# Fitting a nanobody to the charged helix of Wag31

A helix that carries acids and bases side by side is an awkward thing to grip. Its charged groups are comfortable in water, and a binder that covers them has to repay the lost solvation with hydrogen bonds, salt bridges or a close fit. The site on Wag31, a cell wall synthesis protein from Micrococcales, poses this problem, with small nonpolar patches and neighboring loops filling out the surface.

Here a 116-residue nanobody is edited against that site, with each edit made on the best design so far, the current lead. None of these binders has been made or tested, so every structure and binding effect is a prediction.

The target sequence: MLARDVTEKRFTPTRFREGYAMDDVDAFLERIHATLTAYEQGTAVDVLADVDVVNARFQPTKFREGYSQDEVDDFLDEVVAELRRRESAGGR

The starting nanobody: QVQLQESGGGLVQPGGSLRLSCAASGDIFRILSVGWYRQSPGKQRELVATIFSDGNTIHVYSVKGRFTISRENAKNAWYLQMNSLKPEDTGVYYCHASRYRRPESWGQGTQVTVSS

Numbering runs sequentially along each chain and follows no antibody scheme.

## CDR1 and the acidic side of the helix

The first design makes the edit L32I in the binder's CDR1 loop, where leucine rests against the target's D26 and E30. This edit is expected to weaken the complex greatly. No reliable bound arrangement emerges, so there are no new contacts to inspect. The two side chains are isomers, which suggests that shape matters here: isoleucine branches right beside the backbone, and leucine one carbon farther out.

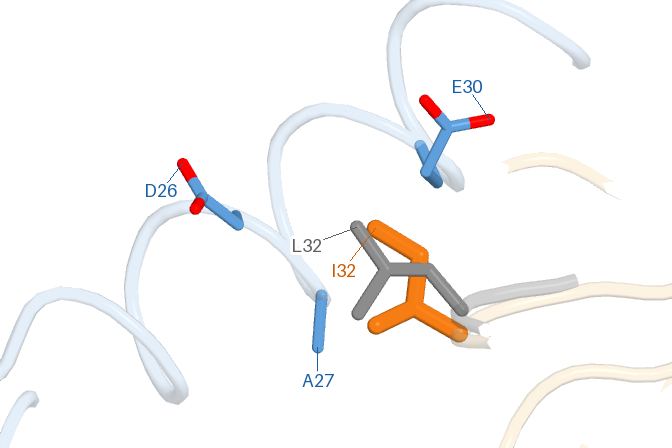
L32I beside target D26, A27 and E30, with the old side chain in gray, the new one in orange and the target's residues in blue. Here and below, any dashes link polar atoms that lie close in one sampled model; only those that persist from model to model count as bonds in the text.

Next door, S33T adds a methyl group to a serine that lies against the target's E30 and hydrogen-bonds to it. When you put S33T into the binder, predicted affinity falls sharply. The nanobody can no longer be placed with confidence. Threonine keeps the hydroxyl, so the likely trouble is that its methyl crowds the site or turns that hydroxyl away.

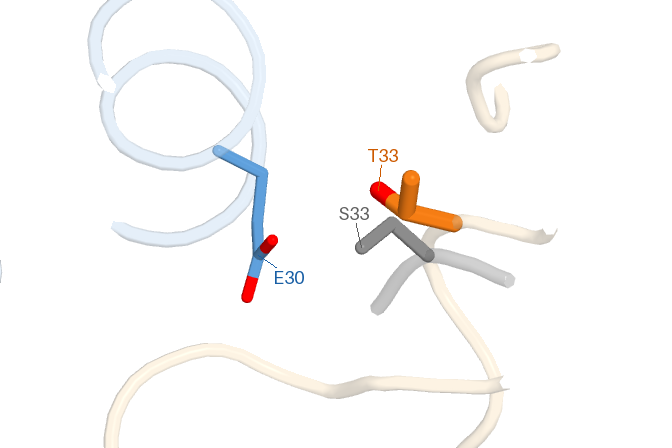
S33T with the target's E30.

L32V shortens the leucine that covers target D26 and E30. Predicted binding after this edit is much reduced, and the binding geometry is uncertain. Valine shares isoleucine's early branch and has less reach, so it may fit poorly against the carbon stems of the two acids.

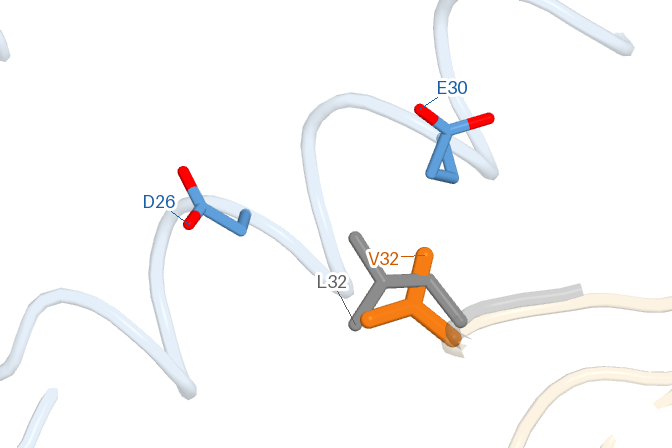
L32V next to target D26 and E30.

L32H offers the same target pair, D26 and E30, a polar ring in place of leucine. The modelled interaction loses a great deal of strength against the current lead, which is still the starting design. Again there is no dependable pose. Histidine can hydrogen-bond to carboxylates, but that ability apparently does not make up for the loss of leucine.

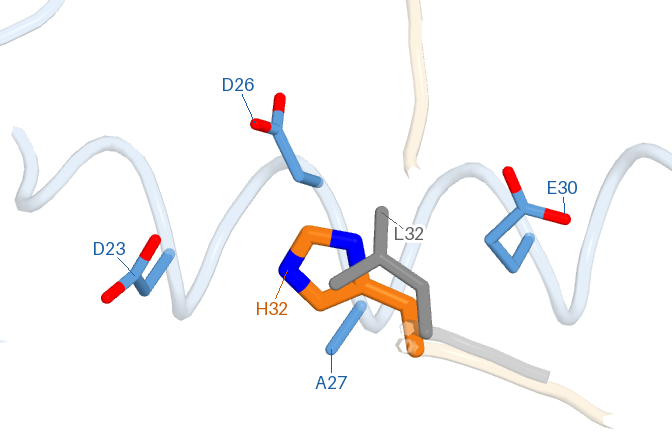
L32H among target D23, D26, A27 and E30.

## Around the three binding loops

In CDR2, I58V trims one carbon from an isoleucine nestled against the target's A34 and V47. The predicted outcome is a strongly destabilized complex, with no trustworthy placement of the binder. Both target residues are short and nonpolar, so reaching them plausibly takes the full length of isoleucine.

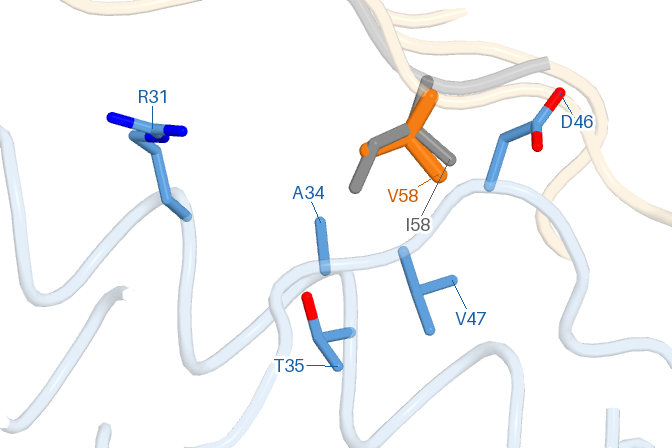
I58V with target R31, A34, T35, D46 and V47.

P103R replaces a CDR3 proline that has no lasting contact with the target. This edit is expected to strengthen the complex, and the design becomes the current lead. The arginine finds no regular partner either, while the binder's neighboring R102 now sits near the target's R10, a pairing of like charges. These contacts do not explain the gain, though removing proline may let the loop settle differently.

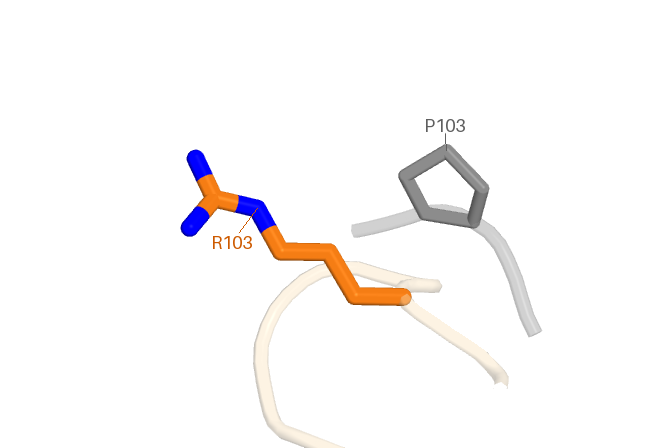
P103R, with no target residue near enough to be drawn.

Back in CDR2, F52S removes an aromatic ring that lies across target E30, R31 and A34. With serine in its place, predicted affinity drops steeply. No convincing docked structure results. The ring probably supplies a broad nonpolar cover for this stretch of helix, which a small polar side chain cannot provide.

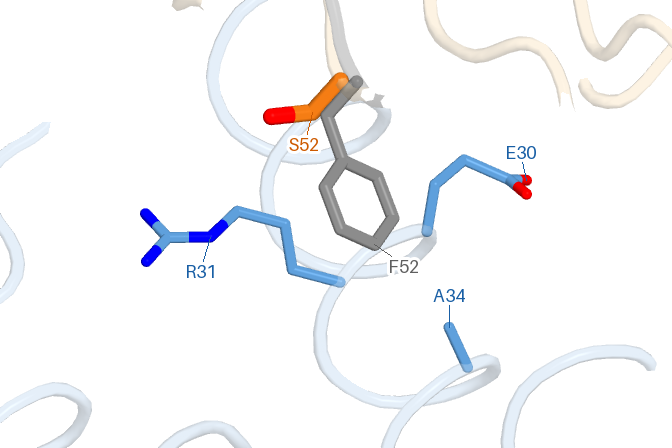
F52S facing target E30, R31 and A34.

L32F enlarges the CDR1 leucine, which in the current lead touches target A27 as well as D26 and E30. Computed binding after the edit is far weaker, and the binder's position is unresolved. Phenylalanine is amply hydrophobic, so it seems that this position also needs a particular size and shape.

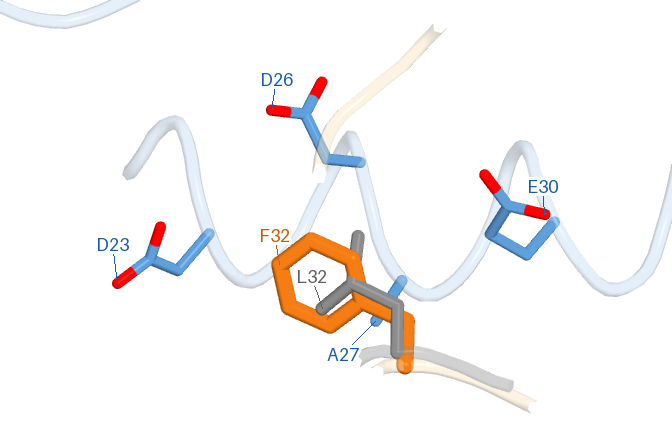
L32F alongside target D23, D26, A27 and E30.

## CDR3 and the edge of the site

Y100G strips the side chain from a CDR3 tyrosine that leans on the target's M22 and D23 in the current lead. The modelled interaction gains a great deal of strength, and this design takes over as lead, carrying P103R with it. The glycine only grazes target E30, so new packing cannot account for the result. Perhaps the bulky ring holds the loop in an awkward position, or glycine permits a more suitable backbone turn.

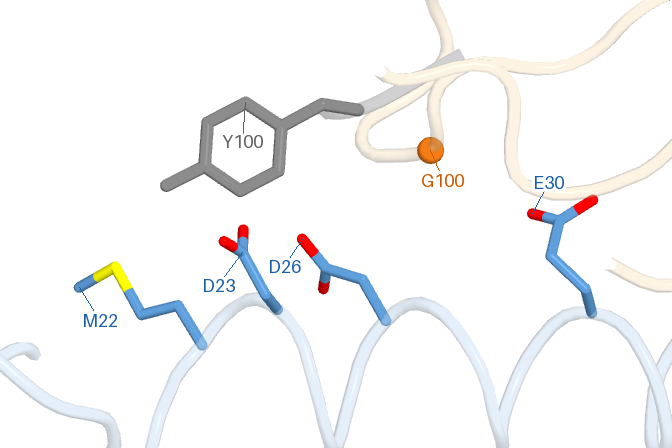
Y100G with target M22, D23, D26 and E30.

R102G removes a binder arginine that touches the target's E8 and lies close to its R10. The predicted outcome is a more stable complex, and the edit joins P103R and Y100G in the current lead. Glycine just brushes target T7, and a salt bridge between binder R30 and target D23 disappears. Relief of the repulsion from target R10, or extra freedom in the loop, may outweigh that loss.

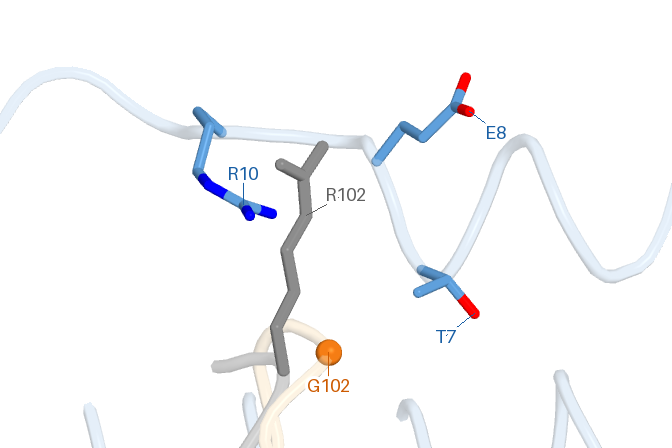
R102G near target T7, E8 and R10.

## The helix beneath CDR1 and CDR2

S33D puts an acid in place of the serine that hydrogen-bonds to target E30. The edit is expected to weaken the complex. Aspartate still lies against that glutamate, but the hydrogen bond is gone and two negative charges now sit together. Taken with S33T, this suggests that the position needs a hydrogen-bond donor with very little bulk.

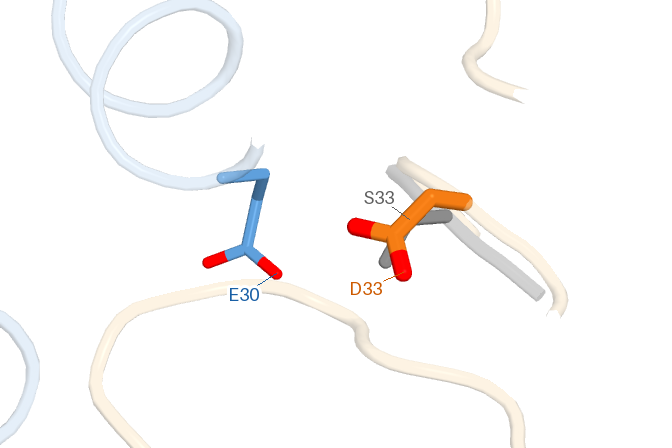
S33D beside the target's E30.

L32S swaps the leucine over target D26 and E30 for a small polar residue. When you put it into the binder, predicted affinity falls a long way. Serine keeps the contact with target E30 but no longer reaches D26, which fits the idea that leucine provides a well-shaped nonpolar surface spanning both.

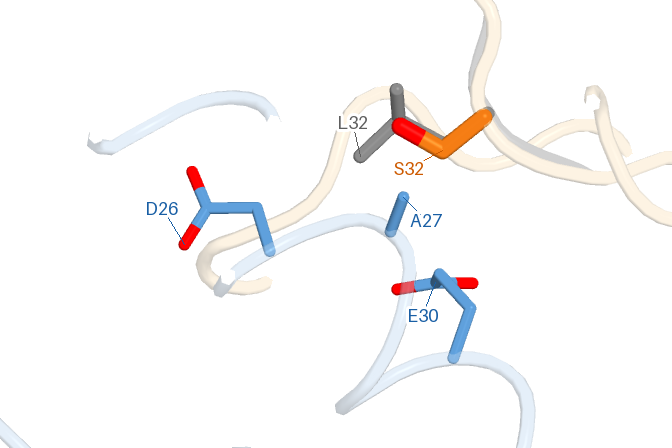
L32S with target D26, A27 and E30.

F52D exchanges the ring over target E30, R31 and A34 for a carboxylate. Predicted binding after the edit is reduced. Aspartate touches target R31 and forms a salt bridge with it, but gives up E30 and A34. Elsewhere, binder T50 meets target A34 and binder R101 pairs with target D26, while binder K64 stops packing against target D46. As with serine at this position, the lost aromatic cover seems to be the cost, and the new salt bridges do not repay it.

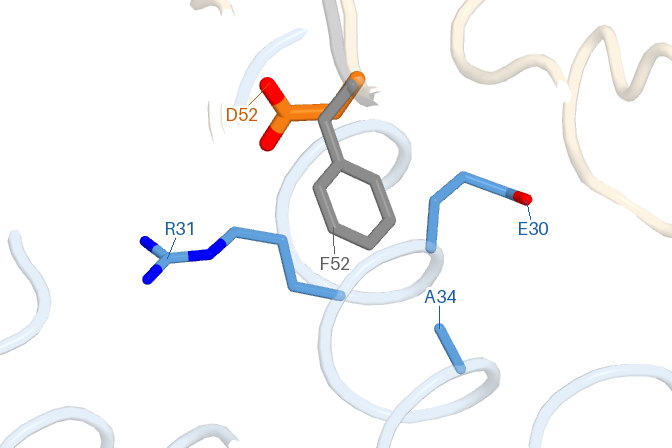
F52D against target E30, R31 and A34.

S53Y places a large ring at a CDR2 position where serine only skims target A27. The modelled interaction keeps about the strength of the current lead, and the edit is not carried forward. Tyrosine makes no persistent contact, although the salt bridge from binder R30 to target D23 returns. This position probably lies too far toward the rim to matter much.

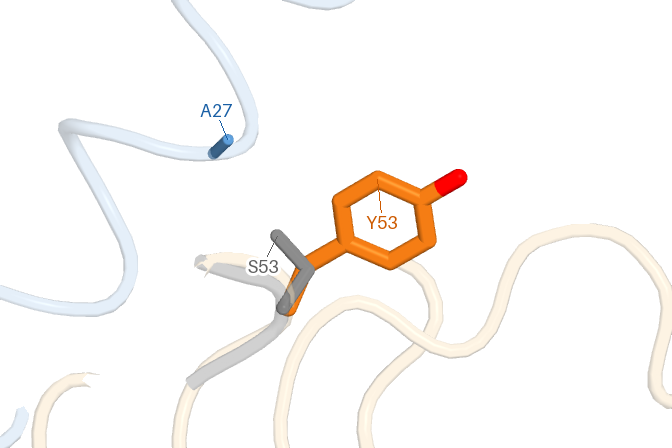
S53Y near the target's A27.

## The helix and its flanking loops

R101L changes a CDR3 arginine that rests against the target's R10, sharing a backbone hydrogen bond with it despite their like charges. The predicted outcome is a complex of about the same stability, so the current lead stays. Leucine settles against target V6, T7, L29, E30 and H33, with a backbone hydrogen bond to E30, and binder R30 again pairs with target D23. The loop may simply be trading one arrangement for an equally good one, since the longer list of contacts brings no clear gain.

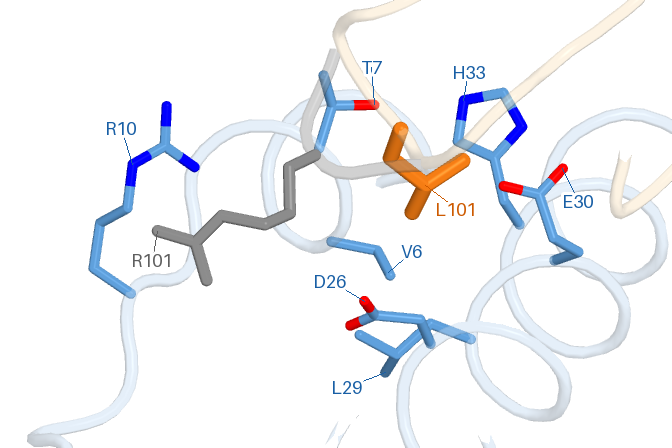
R101L among target V6, T7, R10, D26, L29, E30 and H33.

I58R brings a long, charged side chain to the spot where isoleucine meets target A34 and V47. This edit is expected to weaken the complex severely. Arginine hydrogen-bonds to the backbone of target D46, but it loses the nonpolar contacts and approaches the positive charge of target R31. Binder K64 also loses its packing against target D46. Together with I58V, the result points to a need for a close hydrophobic fit, with repulsion likely adding to the penalty here.

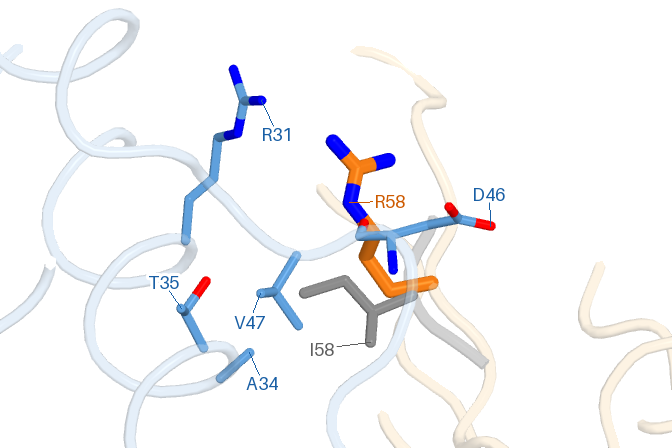
I58R with target R31, A34, T35, D46 and V47.

L32H now comes up on the lead with the edited CDR3, where leucine still lies on target D26 and E30. When you put histidine into this binder, predicted affinity falls, and the lead is kept. This time the ring has a defined place, touching target D23, D26, A27 and E30. Binder R30 forms its salt bridge with target D23, and binder N56 meets target R31. A wider footprint apparently does not replace leucine's fit, perhaps because burying a polar ring carries its own cost.

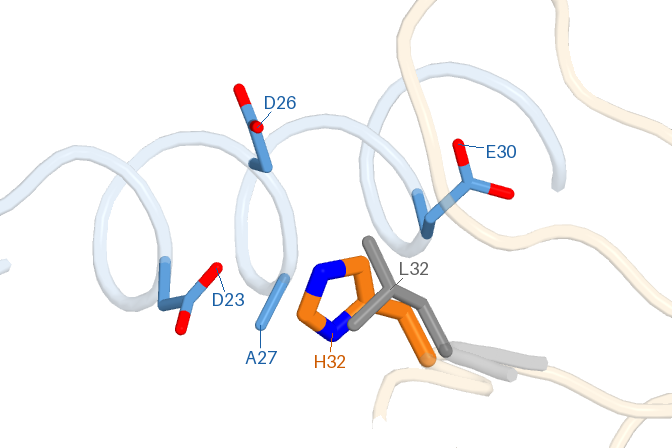
L32H shown with target D23, D26, A27 and E30.

## What the Wag31 surface asks of a binder

The best design overall carries P103R, Y100G and R102G, and is predicted to bind far better than the starting nanobody, with a confidently modelled interface.

Its sequence: QVQLQESGGGLVQPGGSLRLSCAASGDIFRILSVGWYRQSPGKQRELVATIFSDGNTIHVYSVKGRFTISRENAKNAWYLQMNSLKPEDTGVYYCHASRGRGRESWGQGTQVTVSS

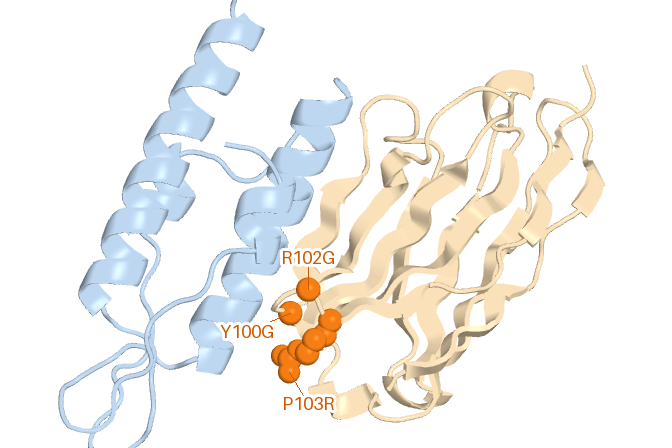
The whole final complex, with the target in pale blue, the binder in pale orange and the side chains that differ from the start as orange spheres.

The predictions favor a closely fitted core on the helix. At binder position 32 they prefer leucine, lying over target D26 and E30, to every alternative tried. Position 33 suits a small hydroxyl donor, with serine joining the binder's S98 in hydrogen-bonding to target E30. Position 52 does best with an aromatic ring across target E30, R31 and A34, and position 58 with a full-length isoleucine against target A34 and V47.

The framework extends the modelled interface. Binder L47 touches target T37 and makes a backbone hydrogen bond with Q41, binder V60 and Y61 meet target T43, and binder K64 forms a salt bridge with target D46. These positions and the binder's S98 are never edited, so their preferences remain open.

In CDR3, the predictions favor glycine at 100 and 102 and arginine over proline at 103, possibly through loop shape, as none of these makes a substantial contact. Binder position 101 tolerates leucine, and 53 in CDR2 tolerates tyrosine. The changes to avoid, on this computed evidence, are shrinking or reshaping the core side chains, setting an acid against target E30 or a base against target R31, and trading snug nonpolar packing for a salt bridge or hydrogen bond.